The target is an anti-sigma factor antagonist from Fictibacillus.

Target sequence (residues unprefixed): MNLQINHHTIEQTHSLKLAGEVDAYTAPKLKEVLVPLTEKEGQEIIIDLSGIEYMDSTGLGIFVGALKSTKANNSSMKLRGMTERVRRIFEITGLTEVMDIENEVKGEAK

Starting antibody Fv (heavy chain H:, light chain L:, each numbered sequentially): VH: QVQLVQSGAEVKKPGASVKVSCKASGYTFTVLLMNWVRQAPGQGLEWMGEIIPHSGLTYYDEKFQGRVTMTRDTSISTAYMELSRLRSDDTAVYYCARTTLEDPDSMGYWGQGTTVTVSS VL: DIQMTQSPSFLSASVGDRVTITCRASQSIYRVLAWYQQKPEKAPKRLIYKASNLASGVPSRFSGSGSGTEFTLTISSLQPEDFATYYCQQNYSTPATFGQGTKLEIK

Co-folded model of the target and the binder:
Amino acid sequence: MNLQINHHTIEQTHSLKLAGEVDAYTAPKLKEVLVPLTEKEGQEIIIDLSGIEYMDSTGLGIFVGALKSTKANNSSMKLRGMTERVRRIFEITGLTEVMDIENEVKGEAK
Amino acid sequence: QVQLVQSGAEVKKPGASVKVSCKASGYTFTVLLMNWVRQAPGQGLEWMGEIIPHSGLTYYDEKFQGRVTMTRDTSISTAYMELSRLRSDDTAVYYCARTTLEDPDSMGYWGQGTTVTVSS
Amino acid sequence: DIQMTQSPSFLSASVGDRVTITCRASQSIYRVLAWYQQKPEKAPKRLIYKASNLASGVPSRFSGSGSGTEFTLTISSLQPEDFATYYCQQNYSTPATFGQGTKLEIK
């Protein structure tokens, strides 16, 4: 139950690289870093999820809240590098249809 | 409140197909994952596959690939599972089971089950 | 595929006993584990989700613990209605898989 967050900024673009787990225990750490960025005007936030091996509904709530905040503040958020586990959770909840996702991997059968 | 009502028992011969329906009520059908799970007599639970009702995307267990088709009709809140080229070892009770908002990985609501008997 | 192995396969116990059922995953599933109770000729009923969360309407004598590869379902004081078959289930990785079941019988 740990989460590493590497944040760097170039102009108005914030890159967050996440590694570990996003759950009830780590969600506060993610929220503390991500939410303030979403509350700024005119920001681009890019979140690399390639190091996330586990995410639950608490983690999803953080991304939903962040998306709403970016829209309210004329900012944007893009997700990339989702593992199959993380992508599946976004698909099940319908979030793949509302999030801006780069390089997503789709399920096979219909 | 939440209810999953399945179609009635079926008796089939080897080589035939069966299509089981699962009608959902008491919730918005399109927001949660529908699973199909079967149980042969005296045996454990066997996951067959899932369908995401809002998109129609499916994932099947490898052992059923090519024989199973899962679909839905969102206008009547109904999911379907069709299994073709039936064999005697397909005799089982077939359940539809829905995940929940608090946990999309487990099945909080189950249909009553549909008995499918395959005999020559 | 992730194999789920339950132990024991059969358990005989008396009303009032503390009962423990173990489930082992062939690889880490983190906390993506559920426990189900099934009585004869009935659909399964979810007891525990996310390894340790009690499902709505489930008596507090049921509890779950564990993470990674080792998980436990505990019934603190067995009641007559608890004699059933219990299954663990993972869905960390598709396909979802169930343990083989633990039949809990009255002694």

All structures and binding effects here are model predictions, so experiments might show otherwise.

## Round 1

How do H:L57F, L:Y92S and L:T94F affect recognition of the target?

Predicted recognition suffers. These mutations add rings to CDR-H2 and CDR-L3 and remove another from CDR-L3, but neither design docks reliably, so contacts cannot say why. The starting design remains the template, the best so far.

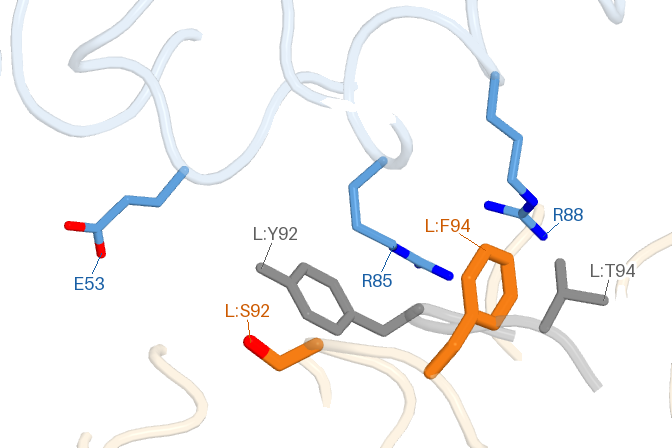
L:Y92S and L:T94F are shown with old side chains gray, new ones orange, and target residues E53, R85 and R88 blue. Here and below, any dashes link polar atoms that lie close in one sampled model; some don't hold up in repeat predictions, and the text doesn't count them.

## Round 2

Do H:L57I and H:P104T leave affinity intact?

Yes, predicted affinity is about the same. Reshaping a CDR-H2 side chain and replacing a rigid CDR-H3 proline leave the pose uncertain, and neither mutation is kept.

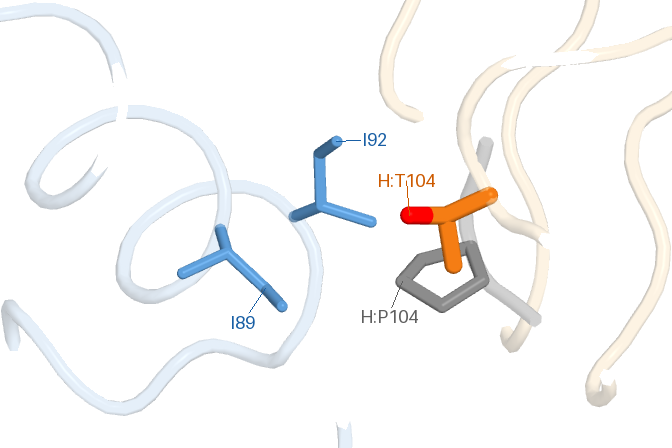
H:P104T is shown with target I89 and I92.

## Round 3

Do L:V32L and L:Y92F affect binding?

They seem to: modelled binding weakens. One enlarges a CDR-L1 side chain and the other removes a CDR-L3 hydroxyl. Without a dependable pose the cause stays open, and the template stands.

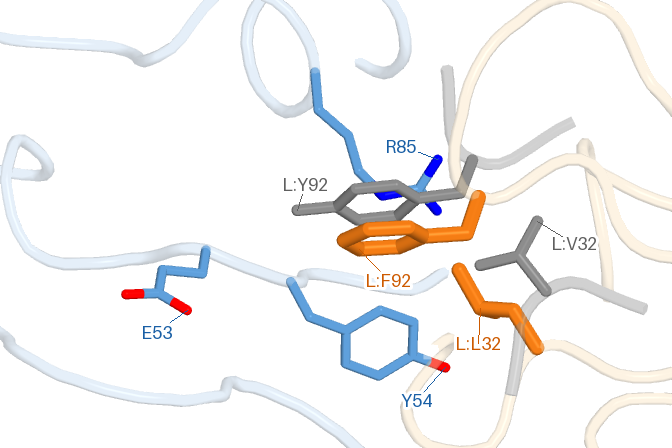
L:Y92F and L:V32L appear with target E53, Y54 and R85.

## Round 4

Up, down, or flat: binding after H:L33Y, H:L57I and L:K50Y?

Down, by prediction. Tyrosines enter CDR-H1 and CDR-L2, the latter displacing a positive charge, but the binder's placement is still too uncertain to explain the loss. All three mutations are dropped.

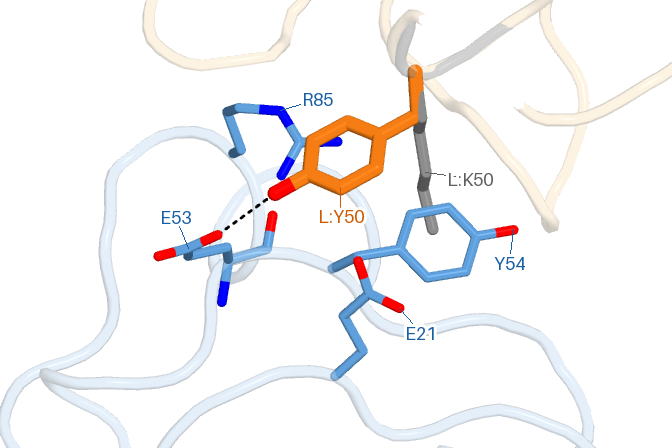
L:K50Y appears with target E21, E53, Y54 and R85, with the old binder laid onto the new pose.

## Round 5

Relative to the template, is the variant with H:T58E and L:S93L a tighter or a looser binder?

Tighter, in the model, and a credible pose emerges. In CDR-L3, L:L93 rests against target helix residues E84 and R85, whereas H:E58 in CDR-H2 makes no lasting target contact. Leucine plausibly suits the hydrocarbon stems of those charged side chains, though neither mutation is tested alone. Both enter the template.

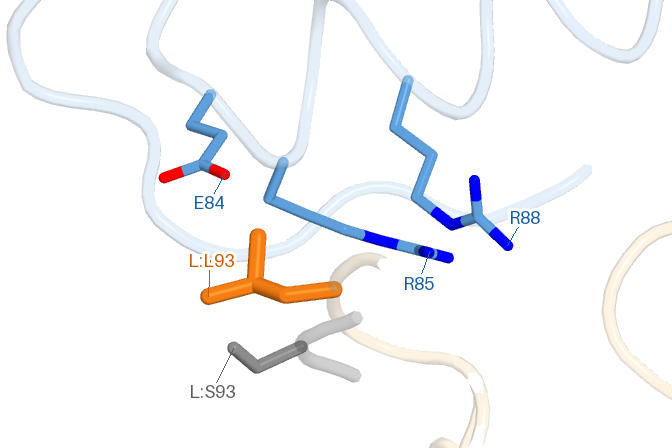
L:S93L is shown with target E84, R85 and R88.

## Round 6

What consequence do H:H54R and H:D105R have for binding?

Predicted binding becomes far weaker. In the template, H:H54 in CDR-H2 hydrogen-bonds to E97, and H:D105 in CDR-H3 forms a salt bridge with R85. The variant has no reliable pose and is discarded. Reversing the charge beside R85 probably turns attraction into repulsion, although both mutations may contribute.

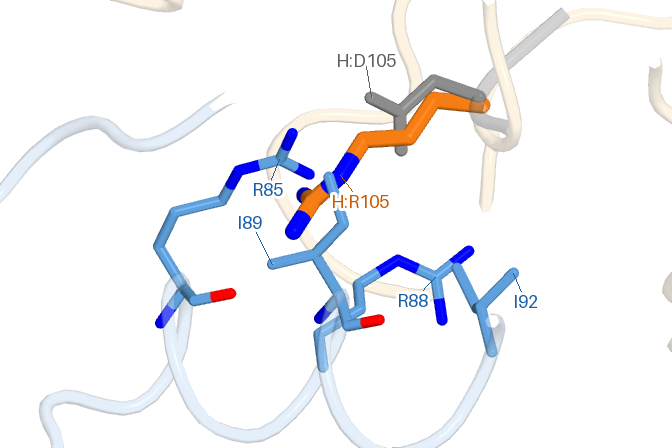
H:D105R appears with target R85, R88, I89 and I92, with the variant laid onto the earlier pose.

## Round 7

What does H:P104F do to recognition of the target?

Computed recognition suffers. Proline touches T93, while phenylalanine also reaches S57, L60 and I89. Salt bridges form from H:D105 to R88 and from L:K50 to D56, but L:N91 loses a hydrogen bond to R88 and L:L93 leaves E84 and R85. The ring may shift the binder at CDR-L3's expense. The template is unchanged.

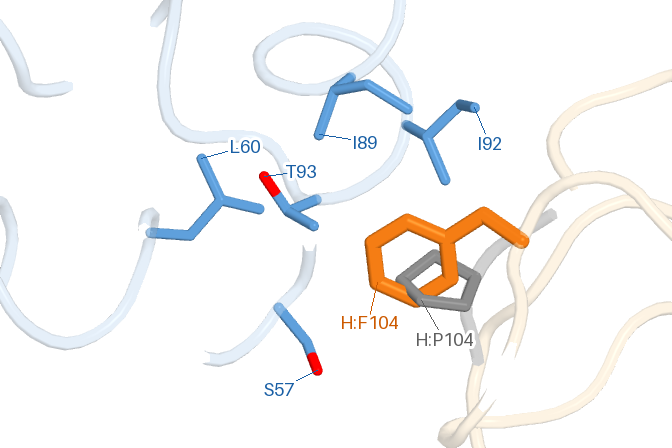
H:P104F is shown with target S57, L60, I89, I92 and T93.

## Round 8

Does H:H54R alone leave affinity intact?

No, predicted affinity drops. Histidine hydrogen-bonds to E97, and arginine might seem a natural partner for that acid, yet the pose becomes uncertain. The longer side chain may fit poorly here, so histidine stays.

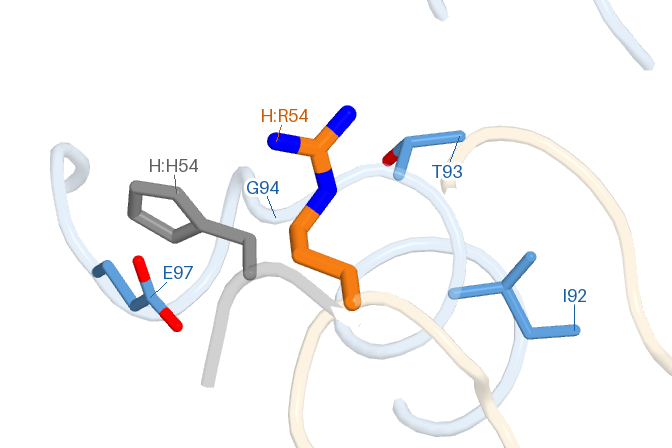
H:H54R appears with target I92, T93, G94 and E97.

## Round 9

Does H:Y59K affect binding?

It doesn't appear to, in the model. The CDR-H2 tyrosine hydrogen-bonds to E91, whereas lysine sits near the similarly charged R88, and L:L93 loses touch with R85. These changes look unfavorable, so the contacts do not explain the even result. The template keeps tyrosine.

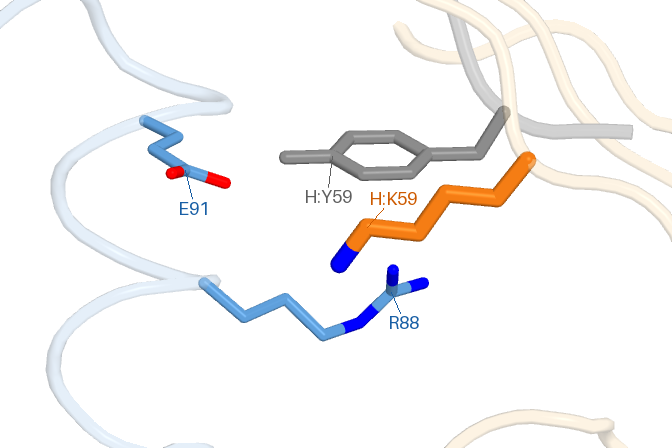
H:Y59K is shown with target R88 and E91.

## Round 10

Up, down, or flat: binding after H:I52M, H:D105I and L:N91D?

Sharply down, by prediction. In the template, H:I52 lies against E91 and I92, H:D105 pairs with R85, and L:N91 hydrogen-bonds to R85 and R88. The variant no longer docks convincingly and is set aside. Disrupting the polar network around those arginines is a likely cause, but no single mutation can be blamed.

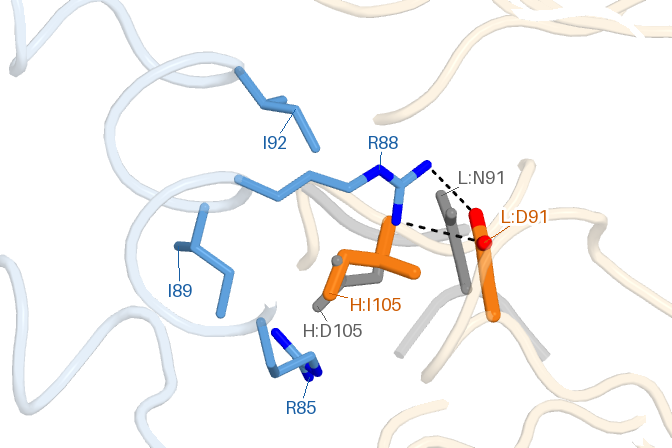
H:D105I and L:N91D appear with target R85, R88, I89 and I92.

## Round 11

Do H:T99A, H:P104I and L:T94N make a tighter or a looser binder than the template?

A tighter one, as computed. H:I104 exchanges proline's contact with T93 for I89 and I92, hydrophobic helix residues that should suit isoleucine. L:N94 hydrogen-bonds to R88 as threonine does, and neither H:T99 nor H:A99 in CDR-H3 steadily touches the target. Elsewhere, H:D105 gains a salt bridge with R88 and H:Y59 loses its bond to E91. Credit cannot be divided, and all three mutations join the template.

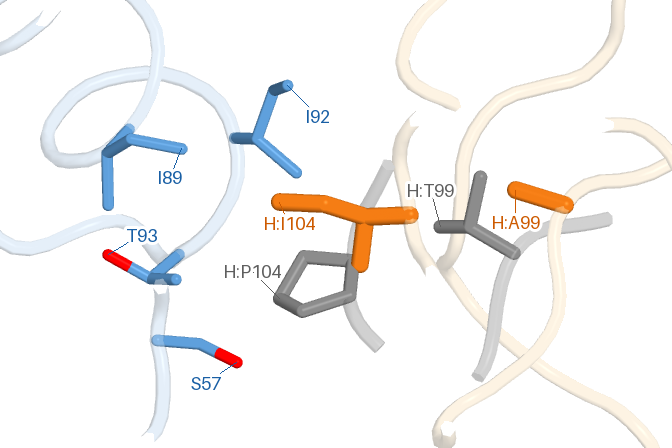
H:P104I and H:T99A are shown with target S57, I89, I92 and T93.

## Round 12

What consequence does L:Y92L have for binding?

Modelled binding becomes far weaker. This CDR-L3 tyrosine nestles against E53 and R85 and hydrogen-bonds to the E53 backbone. Leucine preserves the R85 contacts and touches Y54, but loses E53 altogether. Tyrosine's reach and hydroxyl probably anchor that target loop, and it is retained.

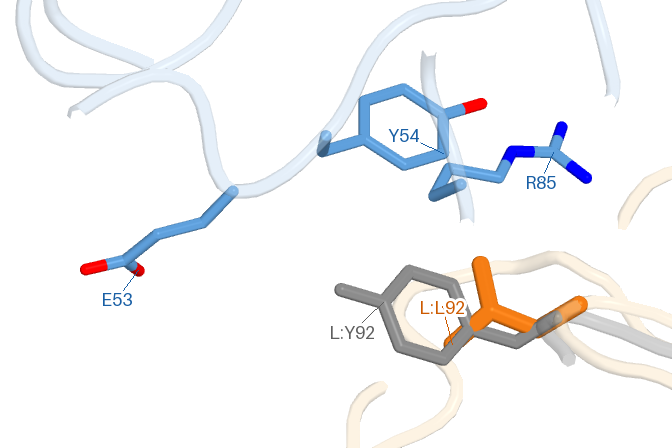
L:Y92L appears with target E53, Y54 and R85.

## Round 13

How do H:L32Q, L:Y30S and L:N94K affect recognition?

Predicted recognition suffers greatly, and no dependable pose remains. In the template, H:L32 has no stable target contact, L:Y30 in CDR-L1 covers E21, E53 and Y54, and L:N94 bonds to R88. Serine may be too small to replace the ring, and lysine may repel R88, but the effects cannot be separated. None of the mutations is kept.

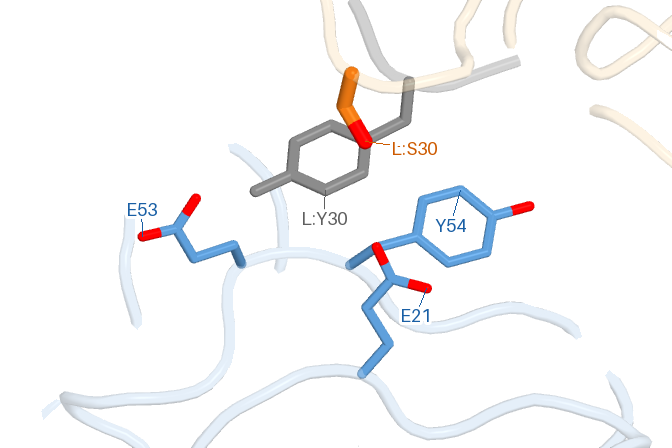
L:Y30S is shown with target E21, E53 and Y54.

## Round 14

Does H:I104F leave affinity intact?

Yes, computed affinity is essentially intact. Phenylalanine keeps I92 and trades I89 for S57 and T93, perhaps an even exchange. Its poorer showing in round 7 comes in a different template, so context may matter. Isoleucine is carried forward.

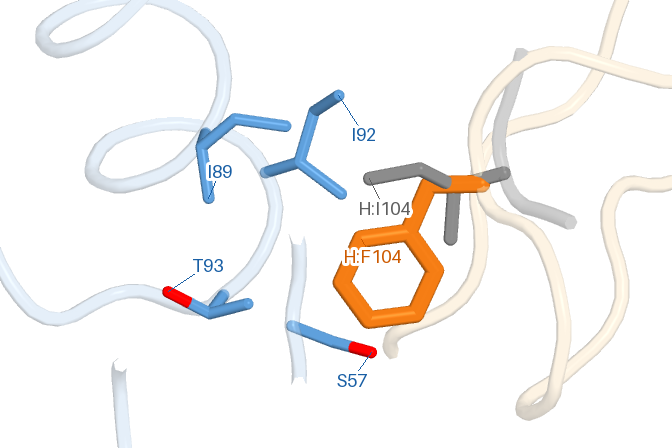
H:I104F appears with target S57, I89, I92 and T93.

## Round 15

Does H:I104V affect binding?

It seems to: predicted binding improves. Valine, one carbon smaller, keeps I92 but gives up I89, so contacts alone do not explain the gain. A compact side chain may let the surrounding interface settle more comfortably. The mutation is kept.

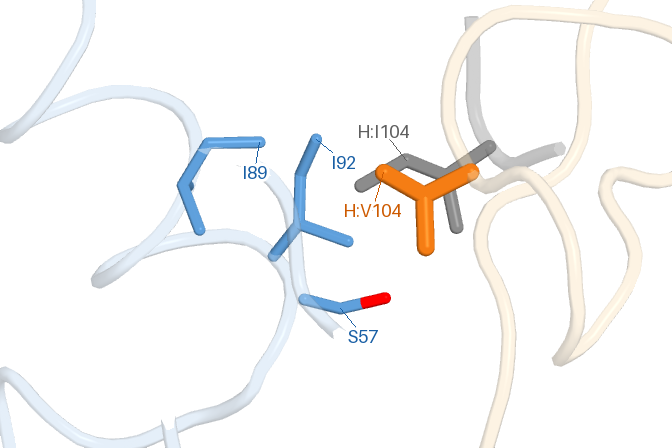
H:I104V is shown with target S57, I89 and I92.

## What this target wants

The best design carries H:T58E, H:T99A, H:P104V, L:S93L and L:T94N. It is predicted to bind far better than the start, with moderate confidence in its interface.

Final sequence: VH: QVQLVQSGAEVKKPGASVKVSCKASGYTFTVLLMNWVRQAPGQGLEWMGEIIPHSGLEYYDEKFQGRVTMTRDTSISTAYMELSRLRSDDTAVYYCARATLEDVDSMGYWGQGTTVTVSS VL: DIQMTQSPSFLSASVGDRVTITCRASQSIYRVLAWYQQKPEKAPKRLIYKASNLASGVPSRFSGSGSGTEFTLTISSLQPEDFATYYCQQNYLNPATFGQGTKLEIK

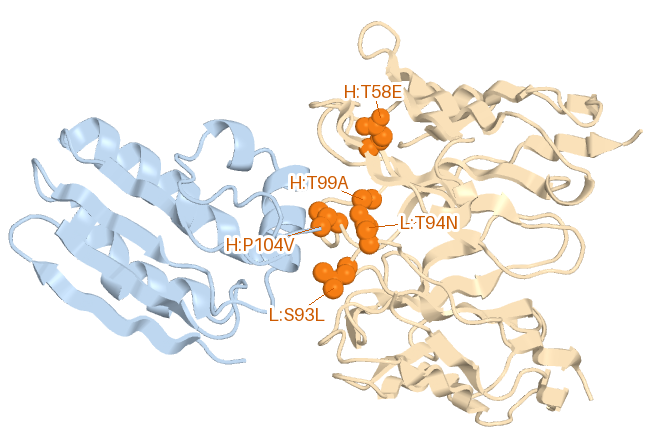
The final complex shows the target in pale blue and the binder in pale orange, with side chains that differ from the start as orange spheres.

The predictions favor acidic and hydrogen-bonding partners for the target's R85 and R88. H:D105 bridges both, H:E50 pairs with R88, and L:N91 and L:N94 add hydrogen bonds, while nonpolar L:L93 lies along E84 and R85.

Around I92, they favor modest hydrophobic side chains: H:L33, H:I52 and H:V104, where valine outperforms isoleucine and a ring brings no gain. H:H54 now bonds to the I92 backbone.

At the target's loops, they favor the tyrosines L:Y30 and L:Y92 against E53 and its neighbors, with the clearest evidence for L:Y92. Positive charges meet acids here, L:R31 with E21 and D23 and L:K50 with D56, though neither is tested alone.

The predictions argue against arginine in place of H:H54 and leucine in place of L:Y92. Less directly, they discourage removing the charge of H:D105 or the ring of L:Y30, and adding bulk merely to touch more of the target.